# Substitutions in a minibinder against an Actinokineospora carrier domain-containing protein

The target was a carrier domain-containing protein from Actinokineospora.

Target sequence: MSGVPGGARTIEAVTRFVLERFLPDVPADELDPDLDLVAAGVLDSLGVLRLLTWLQDTYDVPAHEVDLVELRSVRAVARLAETPVRAG

Starting binder sequence: SNPYAAAVTGAKEHIKDPEEQEKMLSPFRVYLEHRISDLEASGDPDQELLENLKKGLEMAEDALEELAEARN

Modelled complex:
């Protein structure tokens, strides 16, 4: 767990962002981190863009290495947030 | 369809404050430029993806130009 991207604190932070913006009445422990947010209708294309922007701003992720279609679940975003910057 | 074009359309339709719309679209334009550059540098780029990215970039540039003109 600690040696794998997507740790619990990151999942909590991403969950909070998603709930505050897209599901304000849902408690944090009721959002499955593996739920496909796009398929569930929680995120549309603008929502995915907002999430990418937040990820870049909050975790200094090199956004150009992320395809928007990869931003589908809380766990997927959390893994990207913890990914080290890669050389080319 | 094209998620990059859809993101630009969504920003134009749902972000009413021009300054906030620009703050969303300006970094997205840079993102699209970098994605296109990286893909074109690869040995065998996915042409459908490349076309989708380029359309999104065109739309983002047009939207940003419209915002710049409105400011003047």
């Amino acid at each position: 767990m600690s040696g794998v991207p997507g740790g619990a604190r990151t999942i909590e932070a991403v969950t909070r962002f998603v709930l505050e913006r897209f599901l304000p009445d849902v408690p944090a422990d009721e959002l499955d981190p593996d739920l496909d947010l796009v398929a569930a209708g929680v995120l549309d294309s603008l929502g995915v863009l907002r999430l990418l922007t937040w990820l870049q701003d909050t975790y200094d992720v090199p956004a150009h290495e992320v395809d928007l279609v990869e931003l589908r679940s809380v766990r997927a975003v959390a893994r990207l947030a913890e990914t080290p910057v890669r050389a080319g | 369809s094209n998620p990059y074009a859809a993101a630009v359309t969504g920003a134009k339709e749902h972000i009413k404050d021009p300054e906030e719309q620009e703050k969303m679209l300006s970094p997205f334009r840079v993102y699209l430029e970098h994605r296109i550059s990286d893909l074109e540098a690869s040995g065998d780029p996915d042409q459908e993806l490349l076309e989708n990215l380029k359309k999104g970039l065109e739309m983002a540039e047009d939207a940003l130009e419209e915002l710049a003109e409105a400011r003047n």

All structures and effects on binding came from predictions of the complex, and none was measured.

## A to V at position 11

Substituting A to V at position 11 did not move predicted binding. In the binder's first helix, A11 only grazed target L46, and valine grazed both L46 and L49. The two extra methyl groups apparently buried too little of these leucines to matter, and the starting design remained the running best.

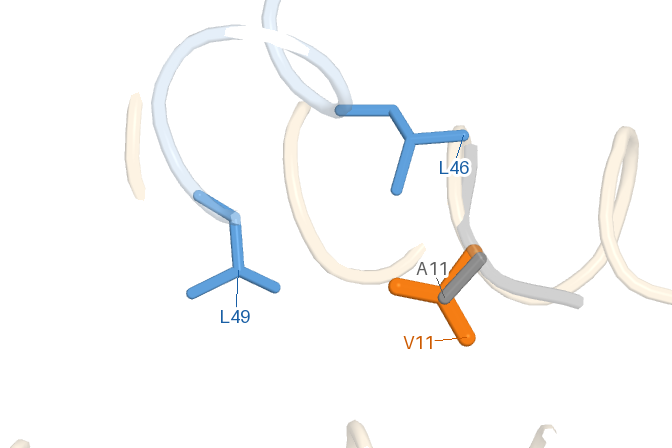
A to V at position 11, with the old side chain in gray, the new one in orange and target L46 and L49 in blue. Each close-up shows one of several predicted models, with close polar atoms joined by dashes; a bond that most other predictions lack is treated as absent in the text.

## Y to R at position 4 and M to Y at position 24

With Y to R at position 4 and M to Y at position 24, the predicted interface was likely worse than that of the running best. Y4 had hydrogen-bonded to target D67 and rested on L68, while M24, in the second helix, lay against target L49 and R50. The mutant could not be placed reliably, so either substitution may have been responsible.

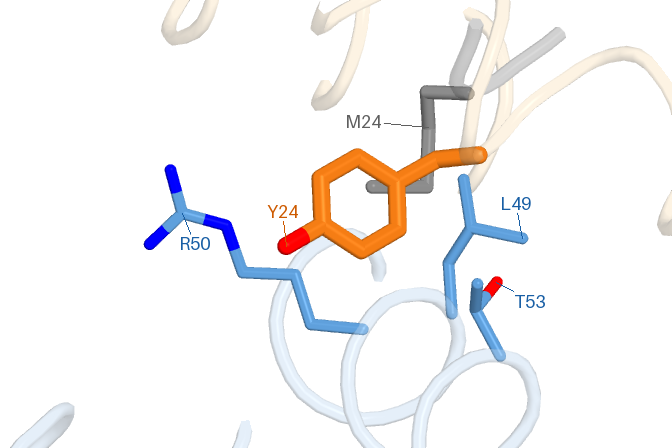
M to Y at position 24, beside target L49, R50 and T53.

## A to N at position 6 and R to K at position 35

In silico, A to N at position 6 with R to K at position 35 looked like a wash. Position 6 brushed target S45 before and after. R35 had formed a salt bridge with target D67, whereas lysine lay against H64, V66 and D67 without one. Broader packing may have offset the lost bridge, and neither substitution was kept.

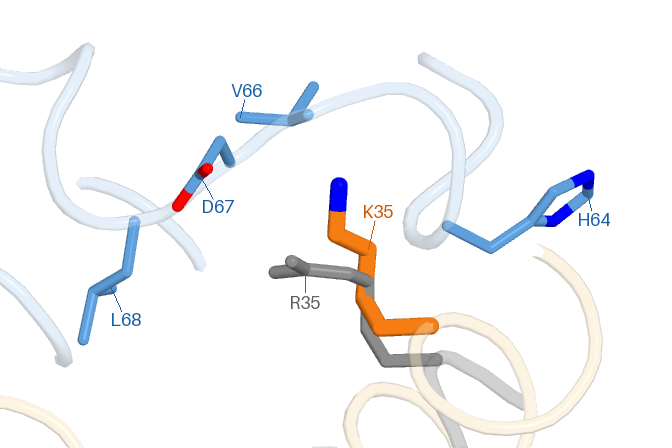
R to K at position 35, with target H64, V66, D67 and L68.

## P to S at position 3 and M to K at position 24

Together, P to S at position 3 and M to K at position 24 were predicted to make the design bind worse. P3 had only skimmed target S45, L68 and V69, while M24 met L49 and R50. No dependable complex emerged. Lysine would bring a positive charge beside a leucine and an arginine, a plausible penalty, although its effect was not separated from that of serine.

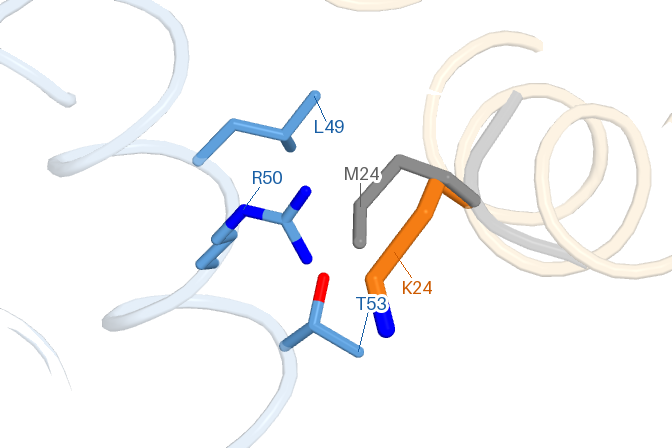
M to K at position 24, overlaid on the earlier pose near target L49, R50 and T53.

## Y to W at position 4 and A to G at position 6

The combination of Y to W at position 4 and A to G at position 6 seemed to hurt modelled binding. The mutant's placement was uncertain. Tryptophan might fit poorly where tyrosine met target D67 and L68, and glycine, near target S45, might loosen the first helix.

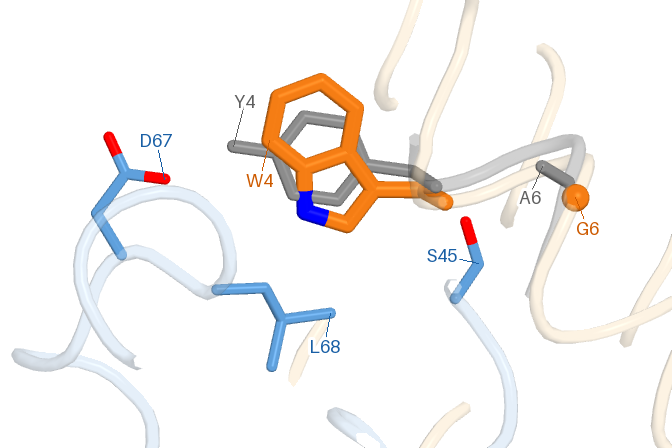
Y to W at position 4 and A to G at position 6, with target S45, D67 and L68.

## A to F at position 7 and H to V at position 34

Pairing A to F at position 7 with H to V at position 34 impaired predicted binding. A7 had nestled against target S45 and L49, and H34 against target H64. The new contacts could not be assigned with confidence. Phenylalanine may have crowded a space suited to a methyl group, or valine may have been too short to reach the histidine.

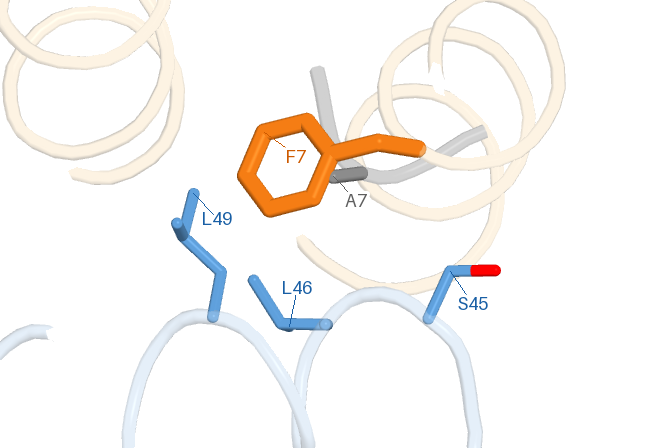
A to F at position 7, facing target S45, L46 and L49.

## M to I at position 24

For M to I at position 24, the computed interface was likely equal to that of the running best. Isoleucine retained target L49 but gave up R50, against which binder I15 now settled. A shorter hydrophobic side chain therefore seemed tolerable, but methionine stayed.

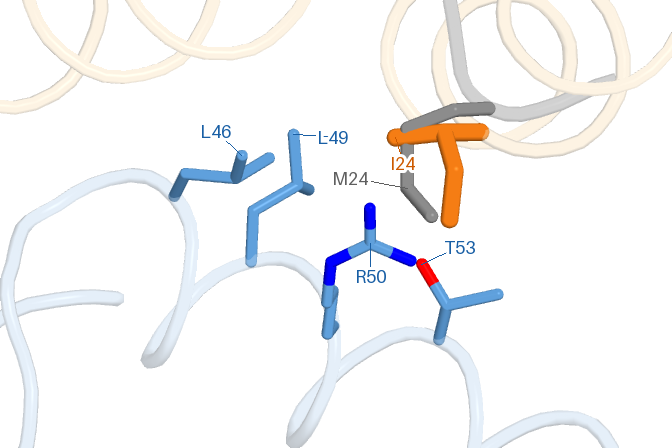
M to I at position 24, among target L46, L49, R50 and T53.

## Y to D at position 4 and R to S at position 35

When modelled, Y to D at position 4 with R to S at position 35 looked like a downgrade. Both original residues had engaged target D67, through a hydrogen bond and a salt bridge respectively. The mutant had no trustworthy pose, but removing a positive charge and adding a negative one near that aspartate would be expected to disfavor association.

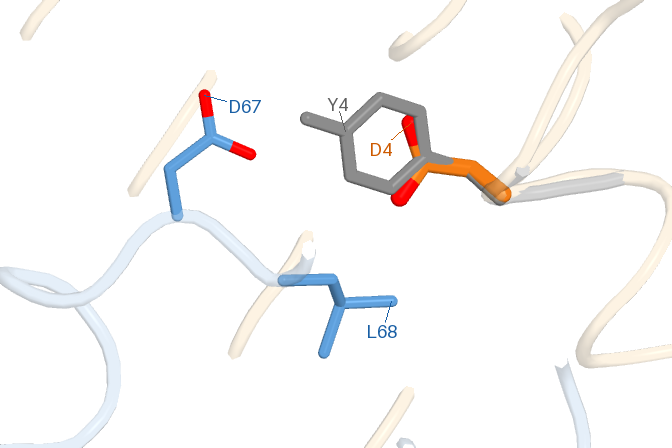
Y to D at position 4, overlaid on the earlier pose beside target D67 and L68.

## I to Y at position 15

With I to Y at position 15, the design was predicted to bind no differently. This binder loop position made only glancing contact with target L46 and R50 in either form. The ring apparently found no extra surface to cover and was not retained.

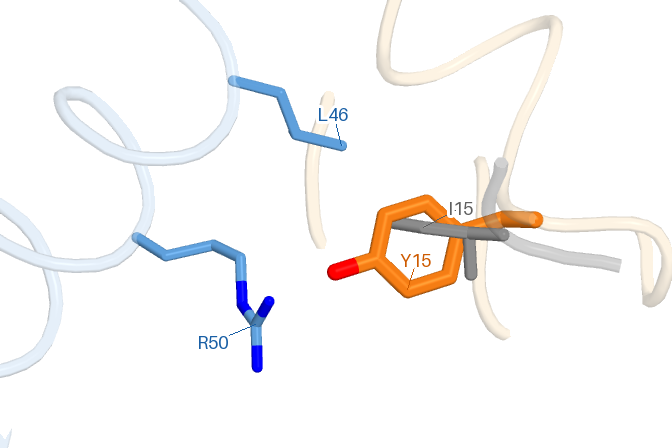
I to Y at position 15, near target L46 and R50.

## D to N at position 38

The substitution of D to N at position 38 seemed to do nothing for predicted binding. Aspartate, in the second helix, had scarcely reached target H64, whereas the neutral amide rested against it. Closer contact alone brought no advantage, and the starting design remained the running best.

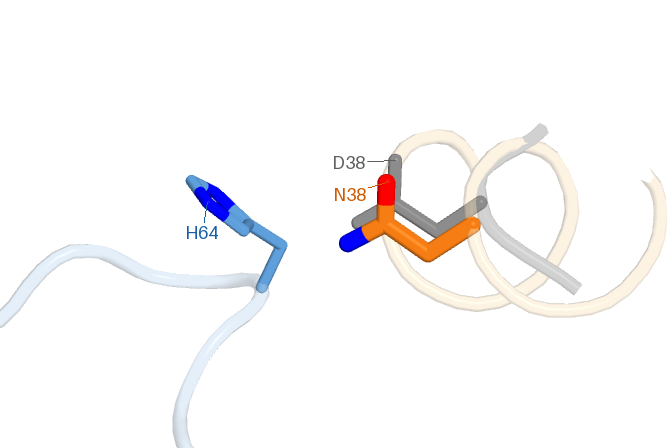
D to N at position 38, next to target H64.

## A to N at position 7 and Y to W at position 31

Combining A to N at position 7 with Y to W at position 31 weakened computed binding. Y31 had contacted target L52, A63, H64 and L68 and hydrogen-bonded to the backbone of V66 and L68. No reliable arrangement was found for the mutant. The larger indole may not have fitted, or polar asparagine may have suited target L49 less well than alanine did.

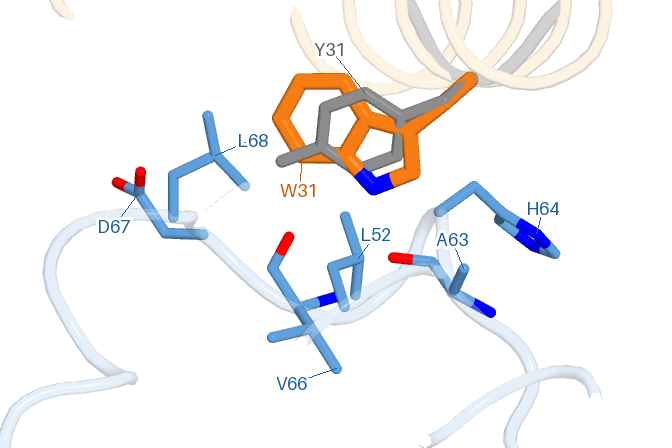
Y to W at position 31, overlaid on the earlier pose with target L52, A63, H64 and V66 to L68.

## Y to G at position 31 and H to F at position 34

With Y to G at position 31 and H to F at position 34, the predicted interface was likely far better than that of the running best. Glycine surrendered the tyrosine's packing and hydrogen bonds, leaving a faint contact with target A63. F34 lay against target H64, as histidine had, and binder Y4 gained packing against target D67 and V69.

Removing the bulky tyrosine may have let the helices settle more favorably, and phenylalanine may have covered H64 better. Neither substitution was tested alone, and both were carried forward.

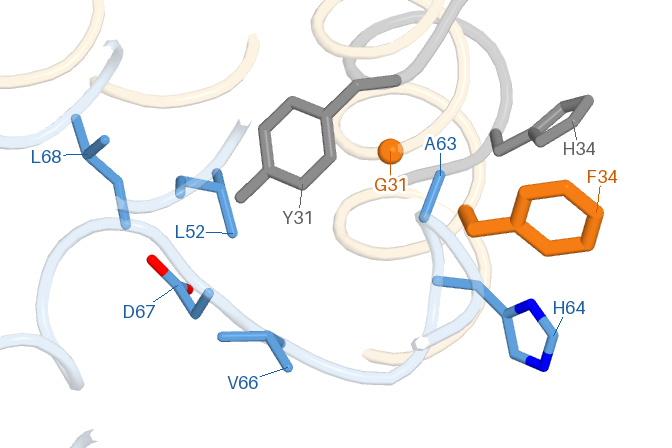
Y to G at position 31 and H to F at position 34, with target L52, A63, H64 and V66 to L68.

## F to N at position 28

In silico, F to N at position 28 looked like a large downgrade from the new running best. F28 had covered target L49 and L68 from the second helix, and the mutant could not be positioned with confidence. A small polar amide was probably a poor replacement for a ring bridging two leucines.

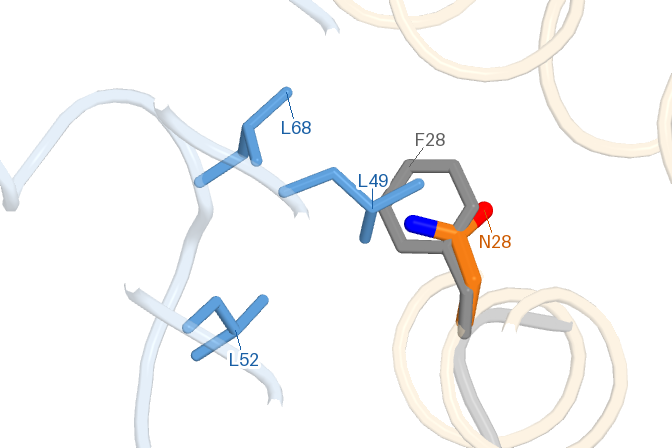
F to N at position 28, overlaid on the earlier pose against target L49, L52 and L68.

## P to V at position 27

Substituting P to V at position 27 was predicted to make the design bind far worse. Proline had lightly touched target Q56 and A63, and valine pressed against Q56. Binder P3 gained a backbone hydrogen bond to target S45 and binder K23 a salt bridge to target D57, while Y4 lost target V69. These contacts did not explain so large a decline, although proline may have helped shape the second helix.

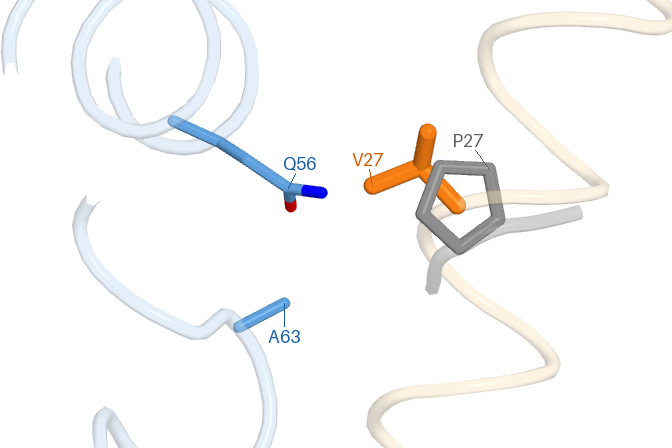
P to V at position 27, beside target Q56 and A63.

## R to A at position 35

The substitution of R to A at position 35 seemed to hurt modelled binding severely. Arginine had lain against target D67, and without it the binder's placement became uncertain. Since lysine was tolerated in an earlier double mutant, this site probably favored a long, positively charged side chain.

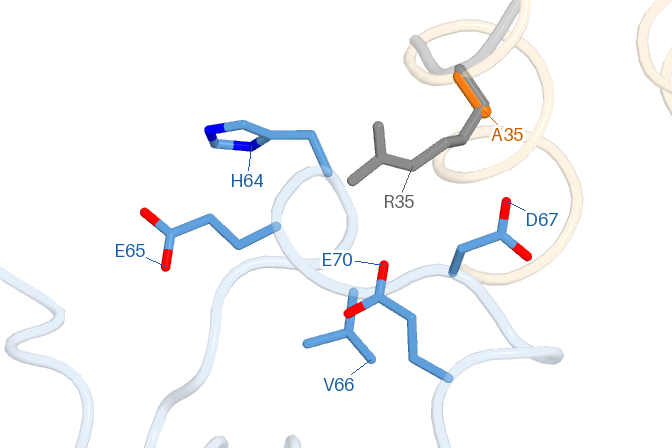
R to A at position 35, overlaid on the earlier pose with target H64 to D67 and E70.

## H to L at position 14

Changing H to L at position 14 greatly impaired predicted binding. Both side chains reached from the first helix to rest on target L46, so the contacts did not account for the loss. Matching one leucine with another was chemically plausible, yet histidine remained preferred.

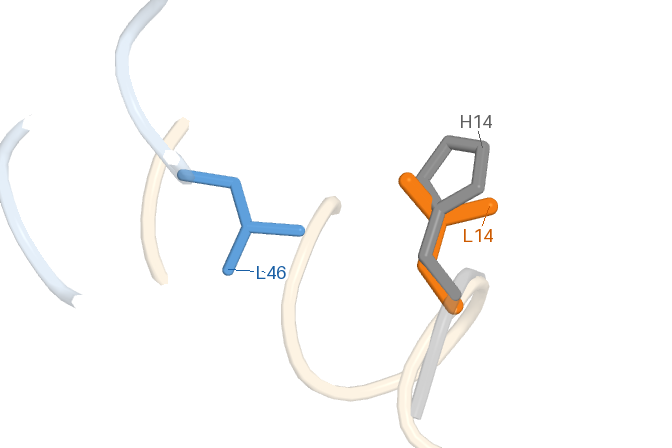
H to L at position 14, against target L46.

## A to L at position 6

For A to L at position 6, the computed interface was likely on a par with that of the running best. Leucine, like alanine, only skirted target S45, which suggested a position at the rim of the interface. Alanine was kept.

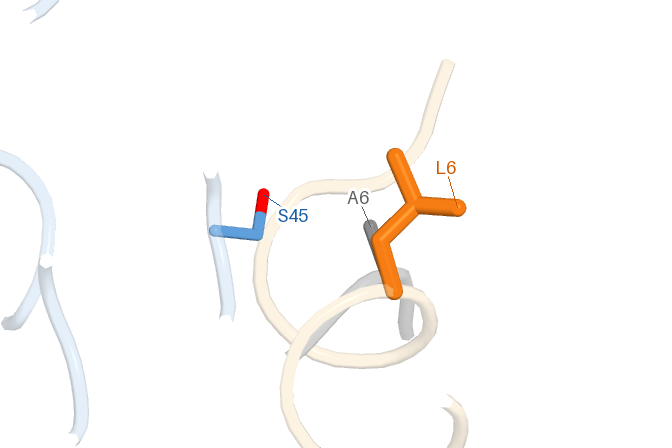
A to L at position 6, near target S45.

## I to V at position 15

When modelled, I to V at position 15 looked like an upgrade, and it joined the running best. The loop residue still made only marginal contact with target L46 and R50, but binder K23 gained a salt bridge to target D57. The smaller side chain may have allowed a subtle shift. That bridge had also appeared in the unfavorable position 27 mutant, so it did not guarantee a gain.

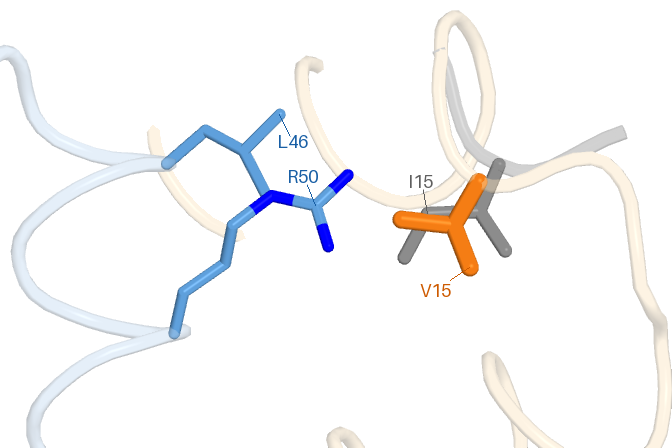
I to V at position 15, with target L46 and R50.

## G to F at position 31

With G to F at position 31, the design was predicted to bind worse. Glycine had grazed target A63 and H64, whereas phenylalanine lay against H64, V66 and D67. Binder V30 lost target A63, and R35 lost both its packing and its salt bridge with target D67. The ring seemed to win contacts at its neighbors' expense, and glycine stayed.

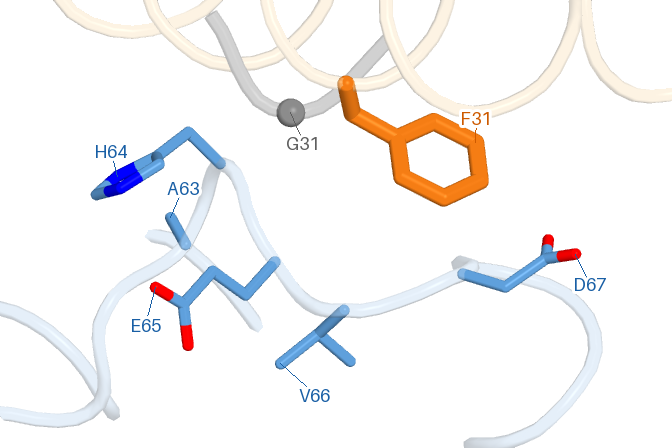
G to F at position 31, facing target A63 to D67.

## The final design and what the target favored

The best design carried I to V at position 15, Y to G at position 31 and H to F at position 34. Its interface was modelled with confidence, and it was predicted to bind far better than the starting design.

Final binder sequence: SNPYAAAVTGAKEHVKDPEEQEKMLSPFRVGLEFRISDLEASGDPDQELLENLKKGLEMAEDALEELAEARN

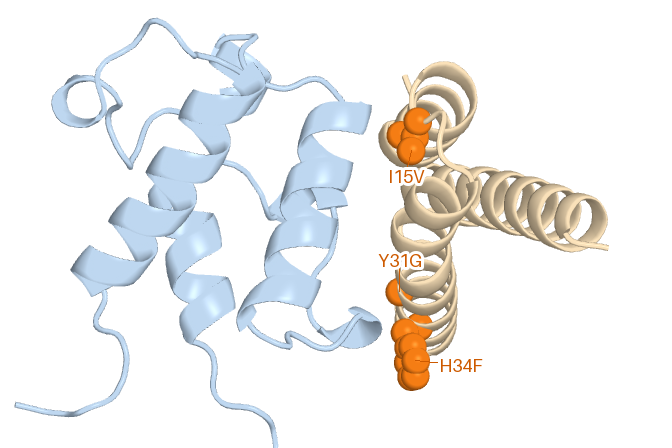
The final complex, with the target in pale blue, the binder in pale orange and the substituted side chains as orange spheres.

The predictions favored a hydrophobic center over target L49 and L68, formed by an aromatic F28, a small A7 and methionine or isoleucine at position 24. Binder Y4 covered target L68 and V69 and hydrogen-bonded to D67, which also paired with the long, positive R35. Binder E20 and K23 added salt bridges to target R50 and D57, although neither was varied.

Around that center, the predictions favored H14 against target L46, proline at position 27, valine at position 15, and glycine at position 31 combined with F34 against target H64. They argued against a small polar residue at position 28, a short one at position 35 and a return to a ring at position 31. Charged residues at positions 4 and 24 and larger ones at position 7 also looked unfavorable, though only in double mutants. Added bulk at positions 6, 11 and 15 brought no predicted benefit.